Interviewer: This site on an autophagy-related protein from Steinernema combines a partly hydrophobic helix with charged and polar groups on neighbouring strands and a loop. How does a nanobody cover the greasy part while satisfying the polar part?

The target sequence is: MLGPYPKRAMYKKSFQESRNFADRRVQFQRVQQSNPDKVPVIIERYAGETALPEMDSCQFLVHADTTLSQLIYLVRVRLQLTPSQALMLYVNNAMVSSSTTIRRVQRDFANEDGFVYITYASQSAFG

The starting nanobody is: QVQLQESGGGLVQAGGSLRLSCAASGRTYILLAMGWFRQAPGKEREFVTAINVISGDTNYADSVKGRFTISRDNAKNTAYLQMNSLKPEDTAVYYCAGSNRERFNSASEIDYWGQGTQVTVSS

Folding the sequences together gives this model.
């Protein structure tokens, strides 16, 4: 089992790795136009993470007034984490105050393609 | 912990409308879904509707689809139930419900209950 199929079976490409910029930009524009009160967000596991599982989907539409605290809790629930398991969210490889709304995150941290990219990990990452 | 406070119940003639509100307070970031159950005399609490507080996705009991609409003001942590085309069969105590789960359709999935508000629909 060699070639493209075995490579997919051995690892999962990120949202950015599986789509070129033009396609991501078009996808963002369509989703945002259809959902003016929401923010398109990509939430993915840190590539170096060894303790936390991947979620089934990385694409989220989030009400603009949602806080990072609420997103942290959503991810904990989806991963079925116990209270003792650590979880951290990073926006563009940096920690942002958990009281920050996703509207503000989009304004300040959106990628050039328009999406907000969030990475989760069980330990300090990017530093 | 989360506290839920309902308001908006009352008496209305069949065919009329009412709007219920439910304000959440406390550790509201752990609420992933809010909604409503109702209980008529001599019956068990039954699911009416729910909304995911992050995505806005909704679900409804078949008996209320097309007549009831749930919505949420995320800034106020408040859910609303617009009840239109009310029937005498809608008469019940309506309970606001909150869950740490992303959705629900059964009372066993509920983590927080309001005190209830009476809705009475006269013929």
């Amino acid at each position: 089992m060699l070639g493209p199929y075995p490579k997919r079976a051995m690892y999962k490409k990120s949202f950015q790795e599986s789509r070129n910029f033009a396609d991501r930009r078009v996808q963002f524009q369509r989703v945002q136009q259809s959902n003016p009160d929401k923010v398109p967000v990509i939430i993915e596991r840190y590539a170096g993470e060894t303790a936390l599982p991947e979620m089934d989907s990385c694409q989220f539409l989030v009400h603009a007034d949602t806080t990072l605290s609420q997103l942290i809790y959503l991810v904990r629930v989806r991963l079925q984490l116990t209270p003792s398991q650590a979880l951290m969210l990073y926006v563009n490889n940096a920690m942002v105050s958990s009281s920050t709304t996703i509207r503000r995150v989009q304004r300040d941290f959106a990628n050039e393609d328009g999406f907000v990219y969030i990475t989760y990990a069980s330990q300090s990452a990017f530093g | 912990q989360v506290q839920l406070q309902e308001s908006g119940g009352g008496l209305v003639q069949a065919g009329g409308s009412l709007r219920l509100s439910c304000a959440a307070s406390g550790r509201t970031y752990i609420l992933l879904a809010m909604g409503w159950f109702r209980q008529a005399p001599g019956k068990e609490r039954e699911f009416v509707t729910a909304i995911n507080v992050i995505s806005g996705d909704t679900n409804y009991a078949d008996s209320v689809k097309g007549r009831f609409t749930i919505s949420r003001d995320n800034a106020k942590n408040t859910a609303y139930l617009q009840m239109n085309s009310l029937k005498p069969e809608d008469t019940a105590v309506y309970y606001c419900a909150g869950s740490n789960r992303e959705r629900f359709n059964s009372a066993s999935e509920i983590d927080y209950w309001g005190q209830g508000t009476q809705v009475t629909v006269s013929s």

Designer: All structures and outcomes here come from computational prediction, with no experimental check. Numbering runs sequentially along each chain, without an antibody scheme.

Initially, the binder's CDR1 loop lies against the helix, CDR2 reaches the target's strands around Lys38 and His63, and CDR3 meets target Tyr73, Leu74 and Arg78.

Interviewer: Tell me what lysine in place of the binder's Asn100 does to affinity.

Designer: Raises it, in the prediction, so this becomes the parent sequence, the best design so far and the basis for the next trial. Both side chains rest against target Tyr73 from CDR3. Lysine's longer chain and positive charge may suit the aromatic ring better.

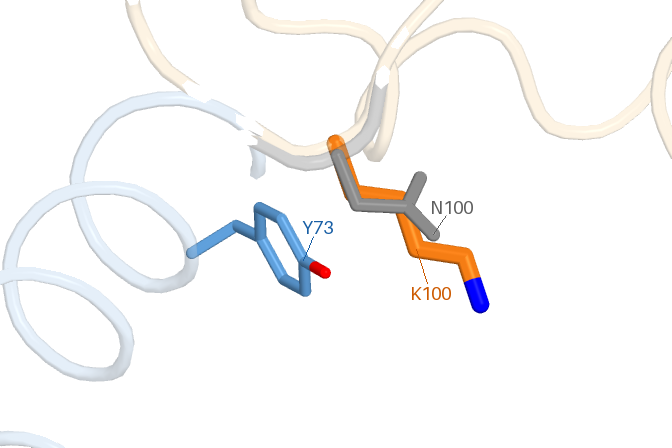
Lysine in place of binder Asn100 beside target Tyr73, with the old side chain gray, the new one orange and the target blue. In every panel, a dashed line is a polar contact in that particular model; the text goes by what most predictions agree on, which may be fewer bonds.

Interviewer: Does lysine in place of binder Ser55 enhance affinity over the parent sequence?

Designer: No, predicted affinity is greatly diminished, and serine stays. This CDR2 residue has a backbone hydrogen bond to target Lys38, whereas the variant cannot be placed reliably. Bringing two positive charges together is a plausible cause.

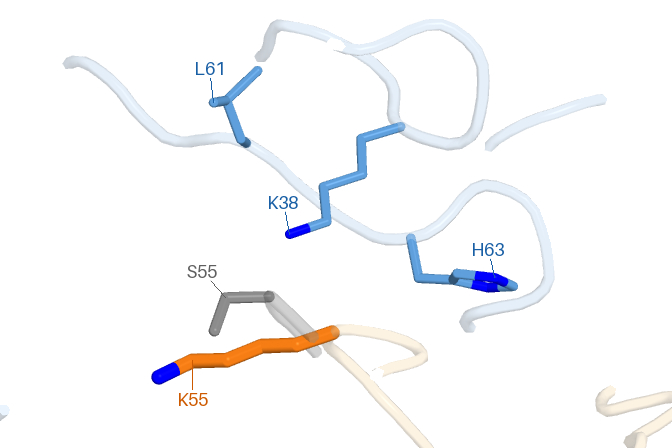
Lysine in place of binder Ser55, with target Lys38, Leu61 and His63.

Interviewer: Does isoleucine in place of the binder's Leu32 reduce binding?

Designer: Yes, it sharply reduces predicted binding, so leucine is kept. From CDR1, leucine nestles against target Tyr73, Leu74 and Val77; with isoleucine, no dependable complex emerges. The two are isomers, which suggests that this helical patch is sensitive to shape.

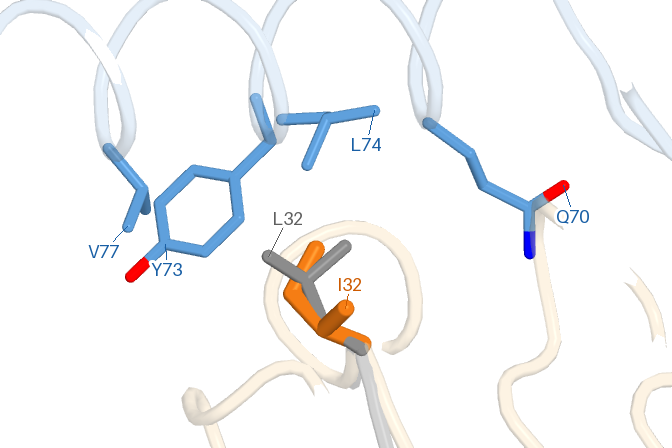
Isoleucine in place of binder Leu32, with target Gln70, Tyr73, Leu74 and Val77.

Interviewer: Does methionine in place of Ile54, in CDR2, make this a weaker binder?

Designer: Yes, far weaker as modelled, and it is discarded. Isoleucine contacts target Val62 and Gln70 while its backbone hydrogen-bonds to that of target His63. Methionine leaves the binding arrangement uncertain. It is also hydrophobic, but its flexible, unbranched chain may support that backbone pairing poorly.

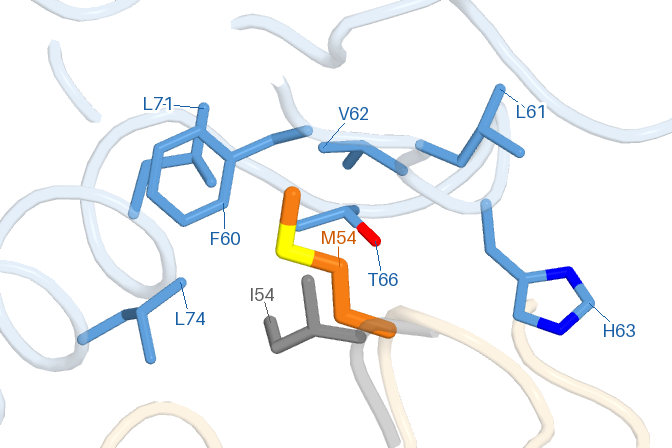
Methionine in place of binder Ile54, overlaid on the earlier design's pose, with target residues including Val62, His63, Thr66 and Leu74.

Interviewer: Characterise the effect of threonine in place of that same Ile54.

Designer: Very unfavourable: predicted binding suffers, with no trustworthy placement. Threonine retains the branching but is smaller and polar, so it probably covers target Val62 less well. Isoleucine stays, apparently supplying both the shape and the hydrophobic bulk needed.

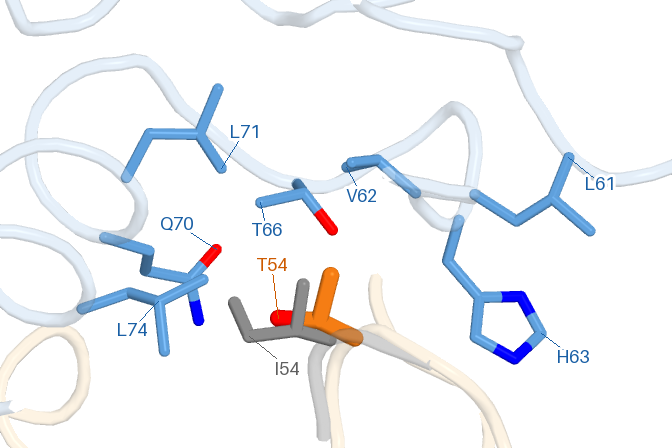
Threonine in place of binder Ile54, overlaid on the earlier design's pose, with target residues including Val62, His63, Thr66 and Gln70.

Interviewer: Assess whether arginine in place of the binder's Ile30 damages binding.

Designer: It doesn't; predicted binding improves, and Arg30 joins the parent sequence. This CDR1 position lies against target Tyr73 before and after. Arginine's flat, charged tip can interact favourably with aromatic rings and tolerates water, which may explain the gain.

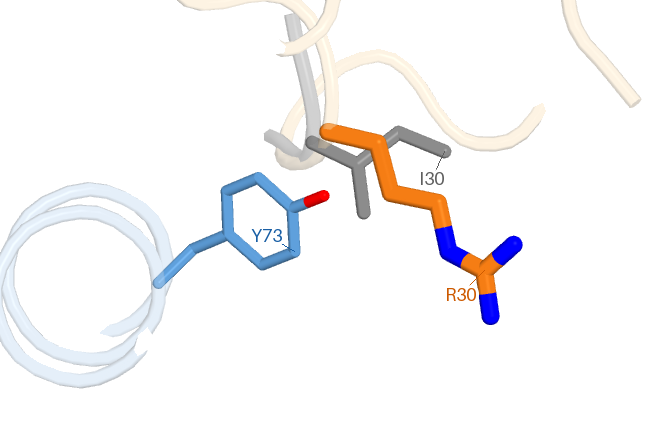
Arginine in place of binder Ile30, with target Tyr73.

Interviewer: Tell me what tyrosine in place of binder Val53 does to affinity.

Designer: Lowers it steeply in the prediction, so valine remains. Valine only grazes target His63 and Gln70, yet the variant has no convincing bound position. A large ring may crowd this part of CDR2 and disturb the adjacent Ile54.

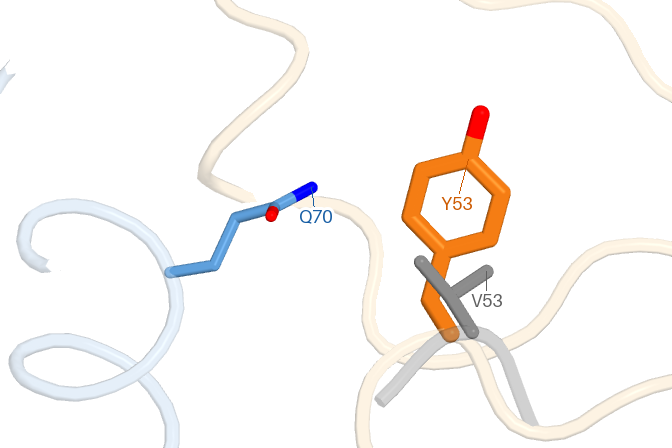
Tyrosine in place of binder Val53, with target Gln70.

Interviewer: Does the variant with arginine in place of binder Lys100 show enhanced affinity?

Designer: No, computed affinity is comparable, and the parent sequence keeps lysine. Both lean on target Tyr73, so either long, positive side chain seems to serve.

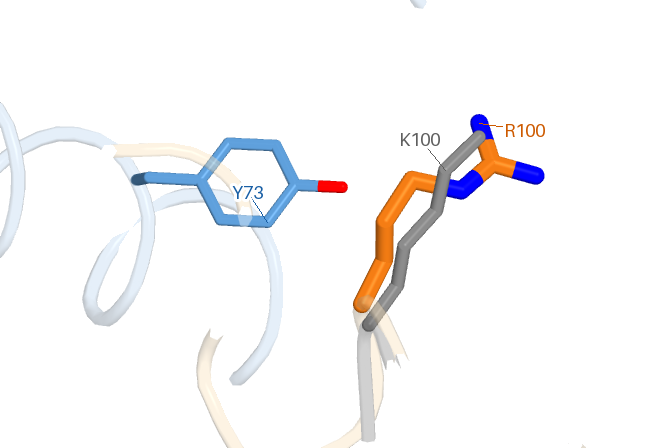
Arginine in place of binder Lys100, with target Tyr73.

Interviewer: Does glutamine in place of the binder's Leu32 reduce binding?

Designer: Yes, modelled binding falls greatly, and leucine stays. The variant lacks a reliable fit, perhaps because a polar amide matches target Tyr73, Leu74 and Val77 poorly. Together with the isoleucine trial, this suggests that leucine's shape and hydrophobicity both matter.

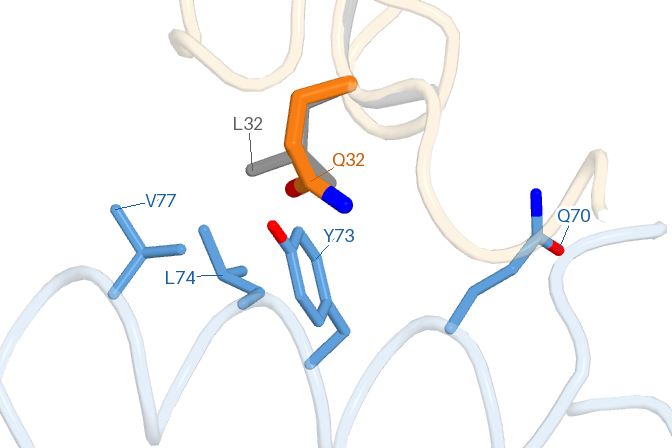
Glutamine in place of binder Leu32, overlaid on the earlier design's pose, with target Gln70, Tyr73, Leu74 and Val77.

Interviewer: Does tyrosine in place of Glu102, in CDR3, make the binder weaker?

Designer: Yes, it is predicted to be much weaker, so glutamate is retained. Glutamate lies against target Leu74 and Arg78 and forms a salt bridge with the arginine. With tyrosine, the complex becomes uncertain. Losing the charge pair is a likely reason, though added bulk could contribute.

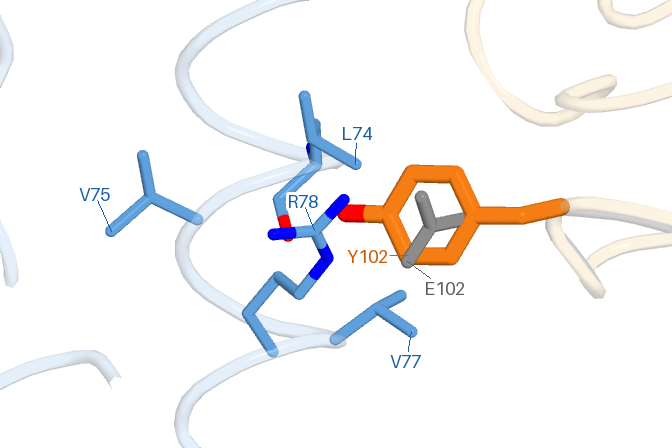
Tyrosine in place of binder Glu102, overlaid on the earlier design's pose, with target Leu74, Val75, Val77 and Arg78.

Interviewer: Characterise the effect of leucine in place of binder Lys100.

Designer: Strongly unfavourable: expected binding suffers, and lysine stays. Lysine contacts target Tyr73, while the leucine variant cannot be positioned with confidence. Since asparagine, lysine and arginine all sit against that ring, I infer that this position prefers a polar tip, ideally a positive one.

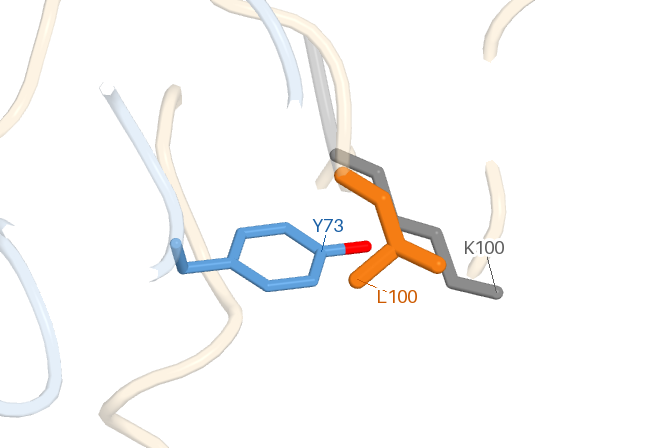
Leucine in place of binder Lys100, with target Tyr73.

Interviewer: Assess whether tyrosine in place of the binder's Gly56 damages binding.

Designer: It doesn't; modelled binding improves, and Tyr56 is carried forward. Glycine has no consistent target contact, whereas tyrosine settles against target His63.

Other contacts shift too. Binder Ile54 gains a backbone hydrogen bond to target Thr66, and binder Asp57 a salt bridge with target Lys38. The binder's framework residue Asn74 leaves target His63 and hydrogen-bonds to the backbone of target Asp65, while binder Lys100 loses its packing against target Tyr73. The benefit may come from reseating CDR2 as well as from the ring itself.

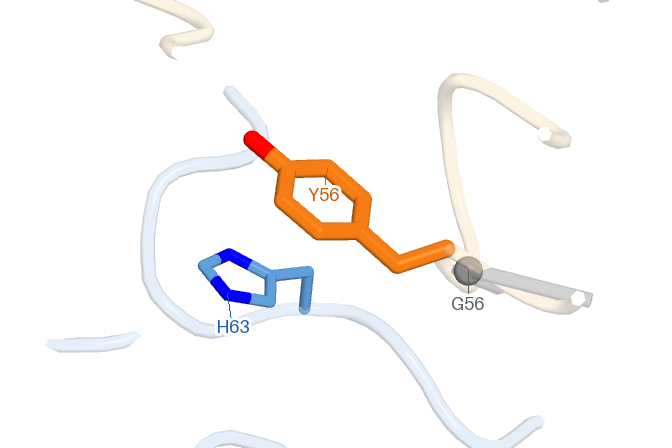
Tyrosine in place of binder Gly56, with target His63.

Interviewer: Tell me what leucine in place of that Tyr56 does to affinity.

Designer: Lowers it greatly, as computed, so tyrosine stays. Leucine contacts both Lys38 and His63 on the target, but the salt bridge and hydrogen bonds that accompany tyrosine disappear. Binder Asn74 returns to target His63, touching it and hydrogen-bonding to it. Filling the space seems insufficient; tyrosine may hold the loop where its neighbours reach better partners.

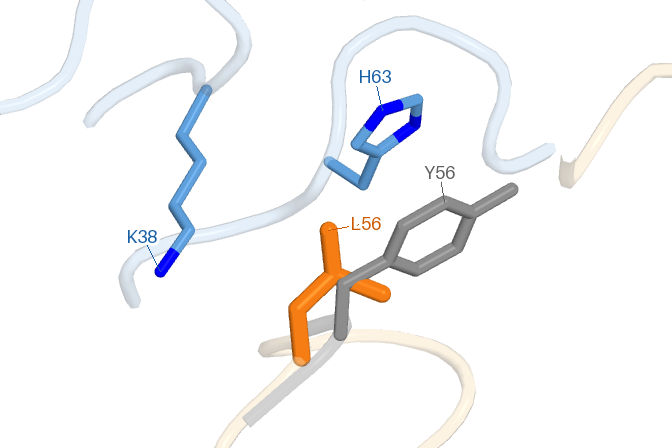
Leucine in place of binder Tyr56, with target Lys38 and His63.

Interviewer: Does a binder with phenylalanine in place of Tyr29, glutamate in place of Met34 and proline in place of Ala107 show enhanced affinity?

Designer: Yes, predicted affinity is enhanced, and all three enter the parent sequence. In CDR1, Tyr29 only brushes target Tyr73, and phenylalanine lightly touches target Ser69, Gln70 and Tyr73. Binder positions 34, in CDR1, and 107, in CDR3, make no sustained target contact before or after. Binder Val53 gains a backbone hydrogen bond to target Thr66. The contacts explain little, and no single replacement can take the credit.

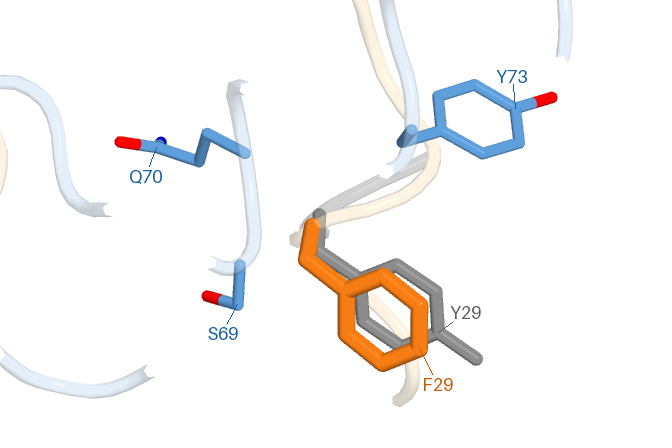
Phenylalanine in place of binder Tyr29, with target Ser69, Gln70 and Tyr73.

Interviewer: Does giving the binder tyrosine in place of Phe29, glycine in place of Tyr56 and arginine in place of Lys100 reduce binding?

Designer: Yes, predicted binding drops sharply, and the parent sequence stands. Tyr29 rests more firmly on target Ser69 and Gln70, and Arg100 lies against target Tyr73, where lysine only skims that ring and target Val77. But Gly56 gives up target His63 and scarcely reaches target Lys38. Hydrogen bonds also vanish from binder Val53 to target Thr66, and from binder Asn74 to target Asp65 and Gln70. Earlier trials make the removal of Tyr56 a reasonable suspect, but this trial cannot separate the replacements.

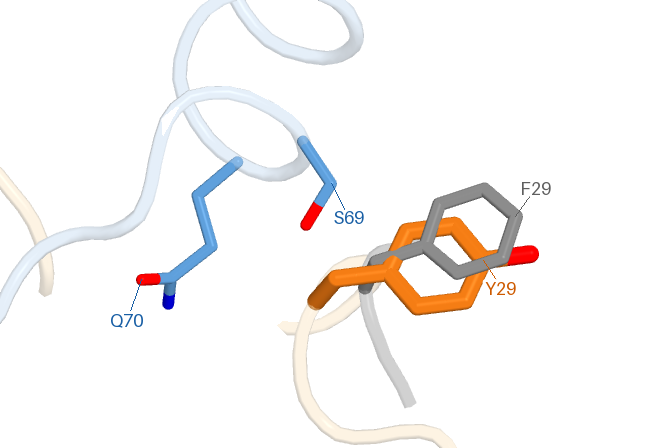
Tyrosine in place of binder Phe29, with target Ser69 and Gln70.

Interviewer: Which design comes out best overall?

Designer: The one carrying Phe29, Arg30, Glu34, Tyr56, Lys100 and Pro107, which is predicted to bind far better than the starting nanobody.

Its sequence is: QVQLQESGGGLVQAGGSLRLSCAASGRTFRLLAEGWFRQAPGKEREFVTAINVISYDTNYADSVKGRFTISRDNAKNTAYLQMNSLKPEDTAVYYCAGSKRERFNSPSEIDYWGQGTQVTVSS

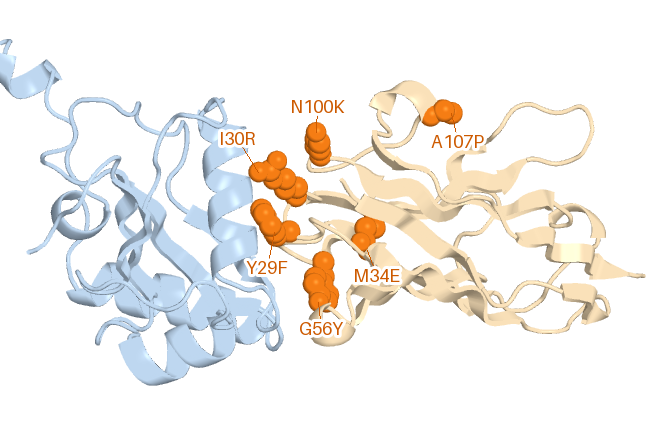
The whole final complex, with the target pale blue, the binder pale orange and side chains that differ from the start as orange spheres.

Interviewer: What does this target want from a binder?

Designer: On the target's helix, the predictions favour binder Leu32 against Tyr73, Leu74 and Val77, and an acidic Glu102 paired with target Arg78. Near target Tyr73 they favour long, positive side chains at binder positions 30 and 100, although Lys100 ends up making only light contact.

Across the strands and loop, they favour branched, hydrophobic Ile54 on target Val62, with its backbone bonded to target His63, and aromatic Tyr56 against that histidine. Around these, the binder's compact Val53 and Ser55 make backbone hydrogen bonds, its acidic Asp57 pairs with target Lys38, and its polar Asn74 bonds to target Asp65 and Gln70.

They argue against reshaping binder Leu32 or Ile54 or making either polar, and against a large ring at binder position 53, lysine at 55, leucine at 56 or 100, and tyrosine at 102. Even swapping one hydrophobic side chain for a close relative can cost a great deal of predicted binding here.